Engineer: What surface does this binder cover?

Analyst: A tyrosine-rich patch of helices and neighbouring strands on a PadR family transcriptional regulator from Coprobacillaceae. Every structure and outcome here is computed, not measured.

Engineer: The target sequence is MANKNNLFKLEMLLLGVLRKQDCYGYEITKLIKKYSNNLIIIKDGTMYPILYKLLDDGFISSYDKVVSRKVRVYYHIESSGIEKFNSMVNDYENMVKGINNIIR

The starting design, a 70-residue minibinder, is DEDDDDELEAVFAPLYRLQRAVLRELAARGASPRRVARARQRARRILSEFGRGEIDDVREAERRLRRLVD

Backbone model:
Amino acid sequence: MANKNNLFKLEMLLLGVLRKQDCYGYEITKLIKKYSNNLIIIKDGTMYPILYKLLDDGFISSYDKVVSRKVRVYYHIESSGIEKFNSMVNDYENMVKGINNIIR
Amino acid sequence: DEDDDDELEAVFAPLYRLQRAVLRELAARGASPRRVARARQRARRILSEFGRGEIDDVREAERRLRRLVD
């Protein structure tokens, strides 16, 4: 079930990490937790279906990379993904401004 | 836990590859773009339900994906 409050979508966070660097799946959830100061924890069972939707929609791509003698699937944000990310950030910022007009 | 992420990707990656193969097969059989798009949405739901534990058996998820060609 999608988060009903709609303050932000998990896609925005995945794209936000990938906008900074290419990552394999485990790194994405770890970086989200790190960058949010442990406030945002995404379970892998939730992340992978969303990640694959981003792949299918062409917002990201994947490639194999050898890291520490293991082949890992890395994900890369495409230009369409950057555009999607910017749109989602704008929606989020507008919502935050609206909320702040009420509570500040 | 420490390597749970690798194990979970090892389960999800084959499901995703199966999804792609099924949709490719449906398109190769001449299904309209609209029918392929509907099948893609159903496949996304199957993967999400599996990820949430609503489908707790990977073989059941595979079976549901394969039926999308029918």

We compare each mutant with the incumbent, the best design so far. Binder E9, in helix 1, rests against target Y48 and hydrogen-bonds to Y75. Does E9Q hold the target more firmly?

Analyst: No, about as firmly, by prediction. Glutamine keeps both contacts and adds target V73. Binder E2 and D5 gain contacts, while A13 loses a backbone hydrogen bond to target Y52. The charge seems dispensable, but E9 stays.

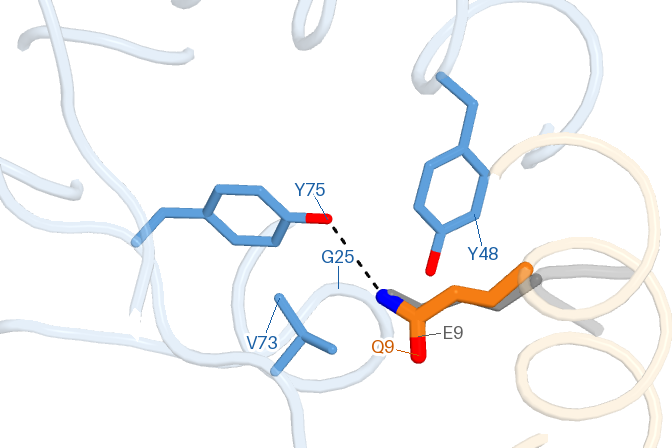
E9Q near target Y48, V73 and Y75, with the old side chain gray, the new one orange and target residues blue. Throughout, dashed lines are the polar contacts of just the one model drawn; the discussion ignores those that don't recur across predictions.

Engineer: Does E9P, replacing that same glutamate, compromise recognition?

Analyst: Yes, predicted recognition suffers badly, and no reliable complex emerges. Proline cannot hydrogen-bond to target Y75 and probably disturbs the helix.

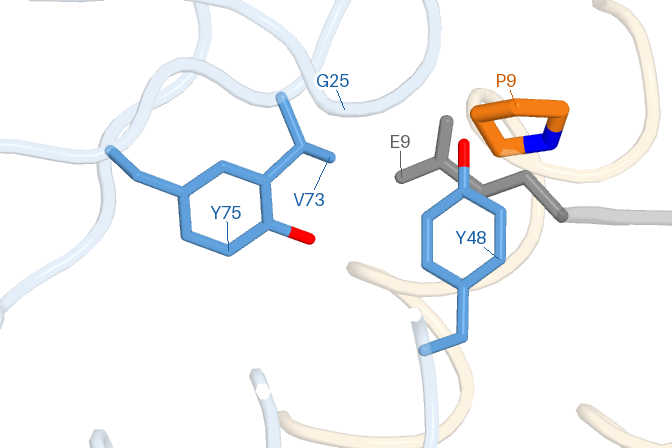
E9P with target Y48, V73 and Y75.

Engineer: Binder R52, in helix 2, has no consistent contact with the target. Is R52W an upgrade?

Analyst: No, it's a predicted sideways move. Tryptophan meets target T46, but that contact apparently adds little.

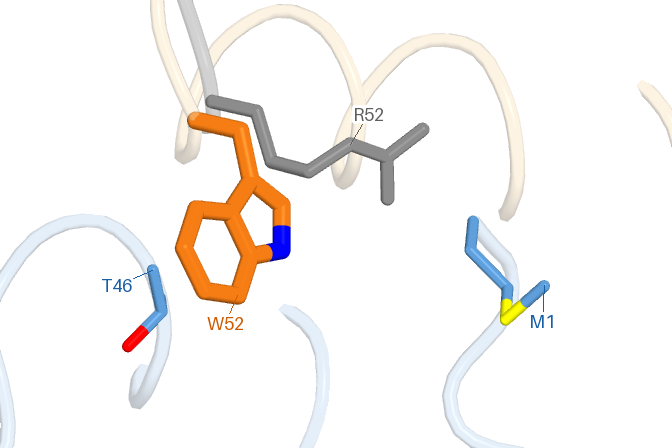
R52W with target M1 and T46.

Engineer: Binder Y16, in helix 1, lies against target Y52, L55 and D56, hydrogen-bonding to D56. Does Y16Q make the binder stick better?

Analyst: No, predicted binding is far worse, with no dependable placement. Glutamine can hydrogen-bond, but likely cannot replace the ring's broad packing surface.

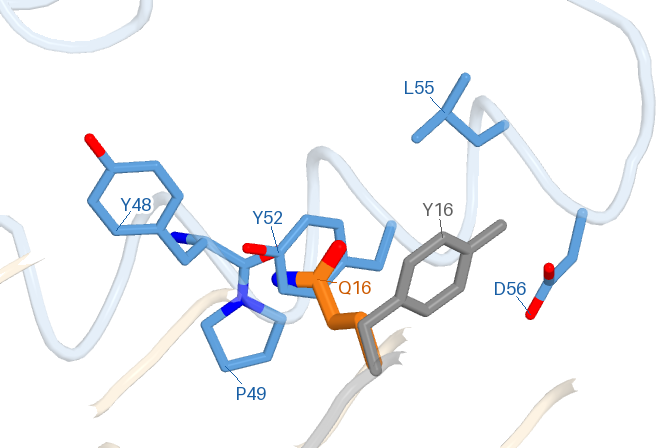
Y16Q laid onto the earlier design's pose, with target Y52, L55 and D56.

Engineer: Binder D5, in helix 1, touches target Y26 and hydrogen-bonds to its backbone, but sits near the like-charged target D44. True or false: D5L boosts affinity.

Analyst: False; predicted affinity stays level. Leucine still touches Y26, and binder E2 joins it. Relief from repulsion may be offset by the lost hydrogen bond.

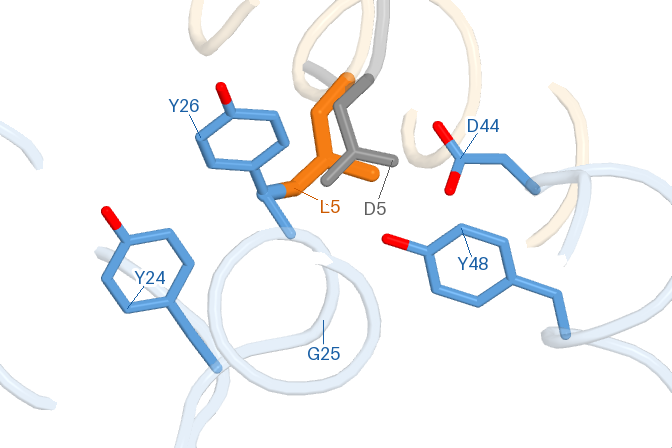
D5L with target Y26, D44 and Y48.

Engineer: Back to binder E9, which reaches target Y48 and Y75. Does E9D lose or gain affinity?

Analyst: It loses a great deal of predicted affinity, and its position on the target is uncertain. Aspartate keeps the charge but is one carbon shorter, which suggests that reach matters.

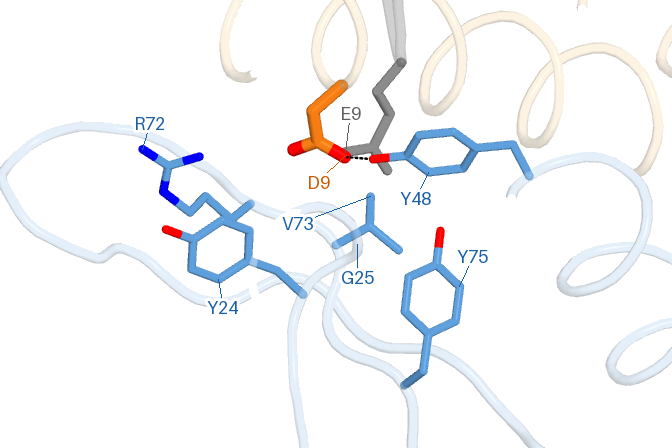
E9D with target Y48, V73 and Y75.

Engineer: Binder R44, in helix 2, leans on target K53 and forms a salt bridge with D57. Does R44F hold the target more firmly?

Analyst: Yes, more firmly in the prediction, and this mutant becomes the incumbent. Phenylalanine gives up the salt bridge but packs against target P49, I50 and K53. Covering that largely nonpolar patch is probably worth more than an ion pair competing with water.

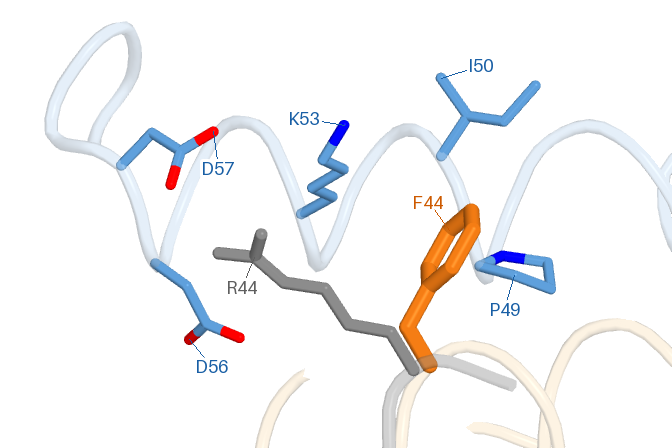
R44F with target P49, I50, K53 and D57.

Engineer: Binder G51, also in helix 2, just grazes target G45. Does G51N compromise recognition?

Analyst: Yes, severely in the model, which finds no convincing arrangement. Two facing glycines let the chains approach closely, and there may be no room for asparagine.

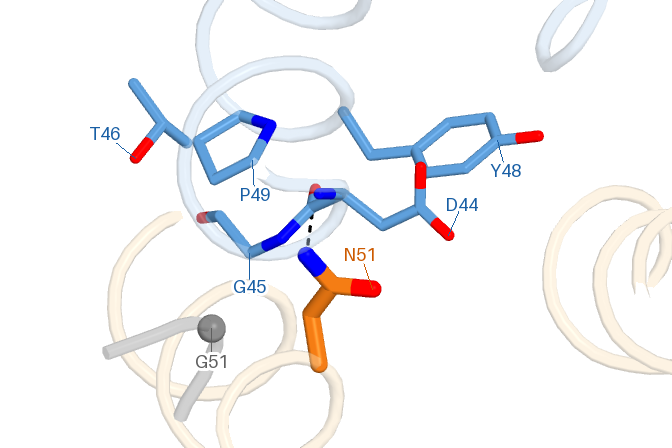
G51N with target D44, G45 and T46.

Engineer: In the incumbent, binder E9 touches target Y48 and V73 and hydrogen-bonds to Y75. Is E9N an upgrade?

Analyst: No, it's a predicted downgrade. Asparagine loses those contacts and only brushes target Y52. Since the longer glutamine is tolerated, length again looks like the problem.

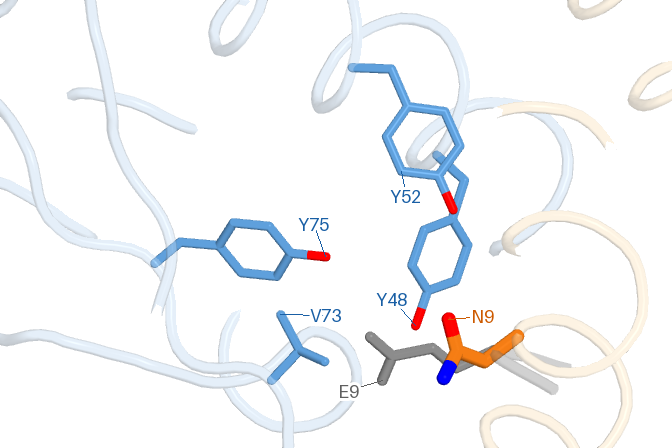
E9N with target Y48, Y52, V73 and Y75.

Engineer: Binder S48, in helix 2, makes only glancing contact with target P49. Does S48D make the binder stick better?

Analyst: No, predicted binding stays roughly where it is. Aspartate skims target M1 and P49. Binder F44 shifts from P49 toward target Y52 and D56, and binder Q19 loses its hydrogen bond to D56. These changes may balance out, and S48 stays.

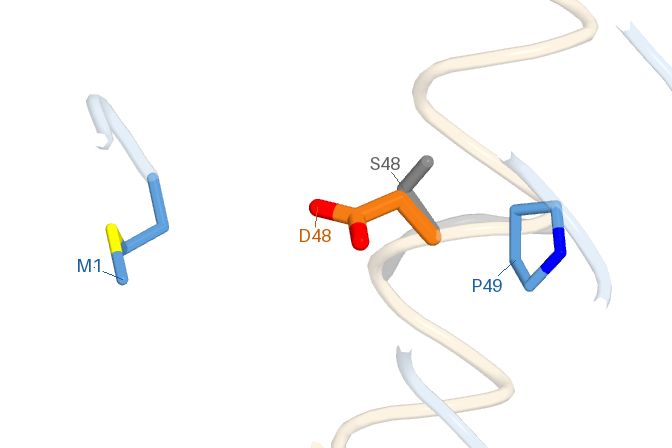
S48D with target M1 and P49.

Engineer: Binder D6, in helix 1, forms salt bridges with target K70 and R72. True or false: D6K boosts affinity.

Analyst: False; computed affinity stays level, although the bridges disappear and lysine sits near the like-charged K70. The contacts don't explain that tolerance; perhaps water screens these charges.

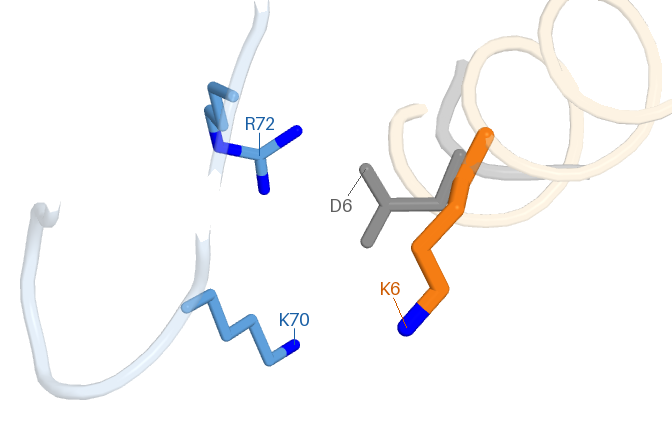
D6K with target K70 and R72.

Engineer: With F44 now in place, binder E9 contacts target Y48, V73 and Y75. Does E9D lose or gain affinity in this background?

Analyst: It again loses heavily in predicted affinity. Aspartate scarcely reaches Y48 and V73, and the bond to Y75 is gone. Binder E2 also loses its hydrogen bond to target Y24, and binder D5 loses those to target Y26 and Y48. The shorter side chain seems to loosen this whole end of the helix.

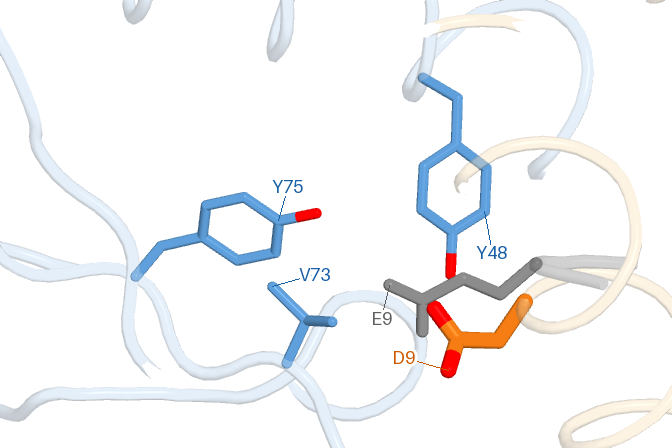
E9D with target Y48, V73 and Y75.

Engineer: Binder Y16 still covers target Y52 and L55 and hydrogen-bonds to D56. Does Y16I hold the target more firmly?

Analyst: No, far less firmly by prediction, with no trustworthy binding position. Isoleucine is hydrophobic but lacks the ring and hydroxyl. Taken with Y16Q, this suggests that neither a polar nor a greasy side chain alone replaces tyrosine.

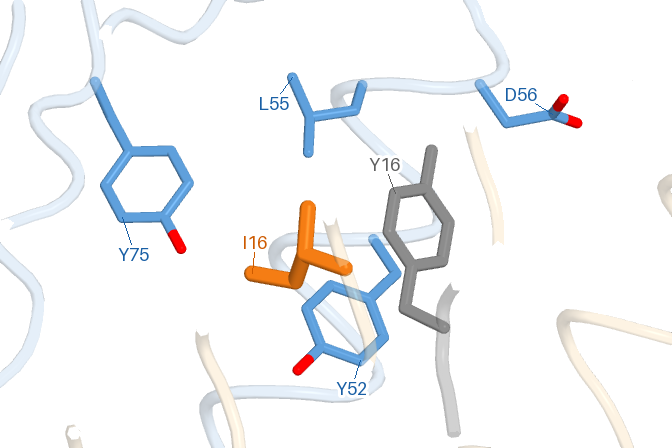
Y16I with target Y52, L55 and D56.

Engineer: Binder F12, in helix 1, nestles among target G45, Y48, P49 and Y52. Does F12H compromise recognition?

Analyst: Yes, predicted recognition drops sharply, and the complex cannot be placed with confidence. Histidine is smaller and more polar, probably a poor match for this nonpolar hollow.

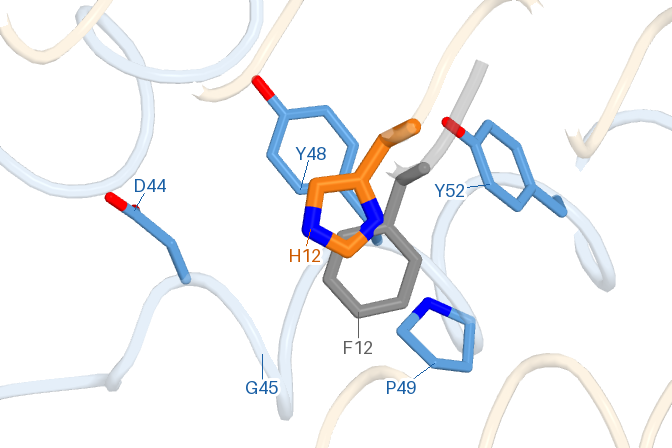
F12H with target G45, Y48, P49 and Y52.

Engineer: Binder L47, in helix 2, sits against target P49 and Y52. Is L47Y an upgrade?

Analyst: No, it's a large predicted downgrade. Tyrosine retains only P49. Binder F44 slides off P49 toward target Y52 and D56, while binder Y16 loses its packing against D56 and Q19 its hydrogen bond there. S48D tolerates a similar slide, so the damage more likely comes from the bulky ring disrupting the fit at Y52 and around binder Y16.

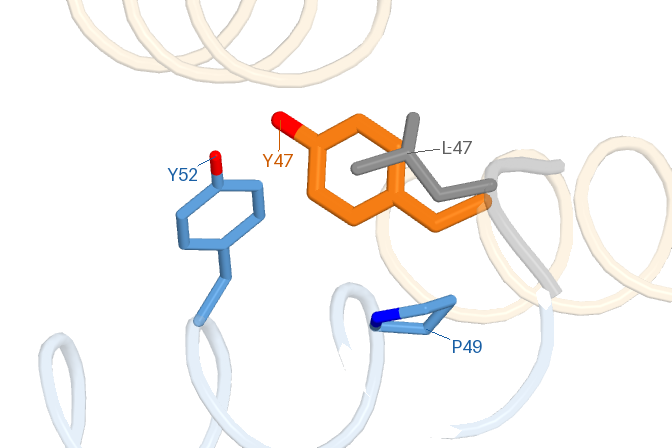
L47Y with target P49 and Y52.

Engineer: Binder F44 covers target P49, I50 and K53. Does F44W make the binder stick better?

Analyst: No, it makes predicted binding worse. Tryptophan keeps K53 but trades P49 and I50 for target Y52 and D56. Binder Y16 and Q19 both lose their hydrogen bonds to D56, so the larger ring probably intrudes on their site.

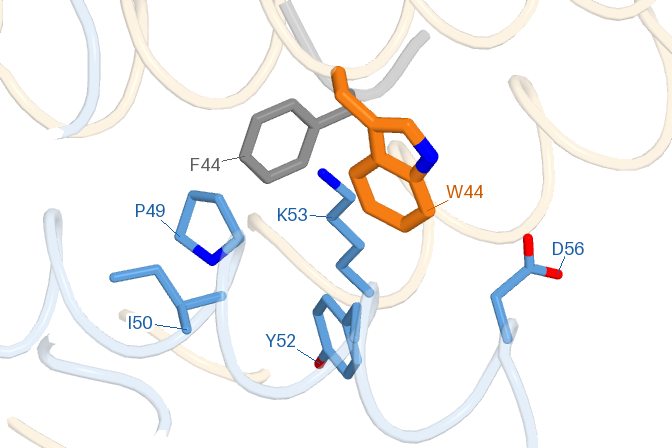
F44W with target P49, I50, Y52, K53 and D56.

Engineer: In the incumbent, binder D5 touches target Y26, hydrogen-bonds to its backbone and to target Y48, and remains near target D44. True or false: D5S boosts affinity.

Analyst: True, predicted affinity goes up, making this the new incumbent. Serine gives up those hydrogen bonds but still touches Y26 and now hydrogen-bonds to D44, while binder E9 loses contact with target V73. Leucine also removes the charge, without benefit in the earlier background, so the likely advantage is turning a repulsive neighbour into a partner.

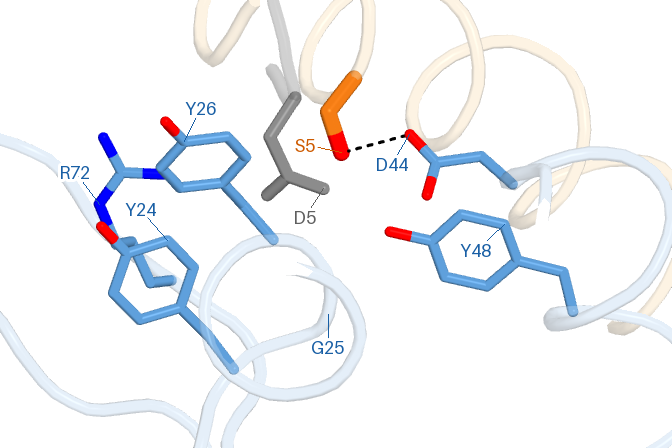
D5S with target Y26, D44 and Y48.

Engineer: Which design comes out best overall?

Analyst: The one carrying R44F and D5S. It has a confidently modelled interface and is predicted to bind far better than the start.

Its sequence is DEDDSDELEAVFAPLYRLQRAVLRELAARGASPRRVARARQRAFRILSEFGRGEIDDVREAERRLRRLVD

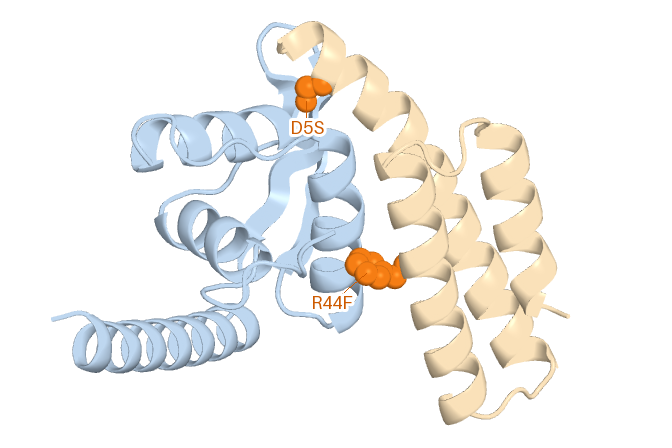
The whole final complex, with the target pale blue, the binder pale orange and the side chains that differ from the start as orange spheres.

Engineer: So what does this target want from a binder?

Analyst: The predictions favor a closely fitted nonpolar core around target P49 and Y52. That means phenylalanine at binder position 12, leucine at 47, and tyrosine at 16, whose hydroxyl also reaches target D56. At binder position 44, phenylalanine against target P49 and I50 does better than arginine or tryptophan.

Toward the start of helix 1, they favor a long polar side chain, glutamate or glutamine, at binder position 9 against target Y48, and a small hydrogen-bond donor at 5 facing target D44. Binder positions 6, 48 and 52 tolerate the substitutions tried but gain nothing.

They disfavor short side chains or proline at binder position 9, a more polar ring at 12, losing the ring at 16, and extra bulk at 47 or in place of glycine 51.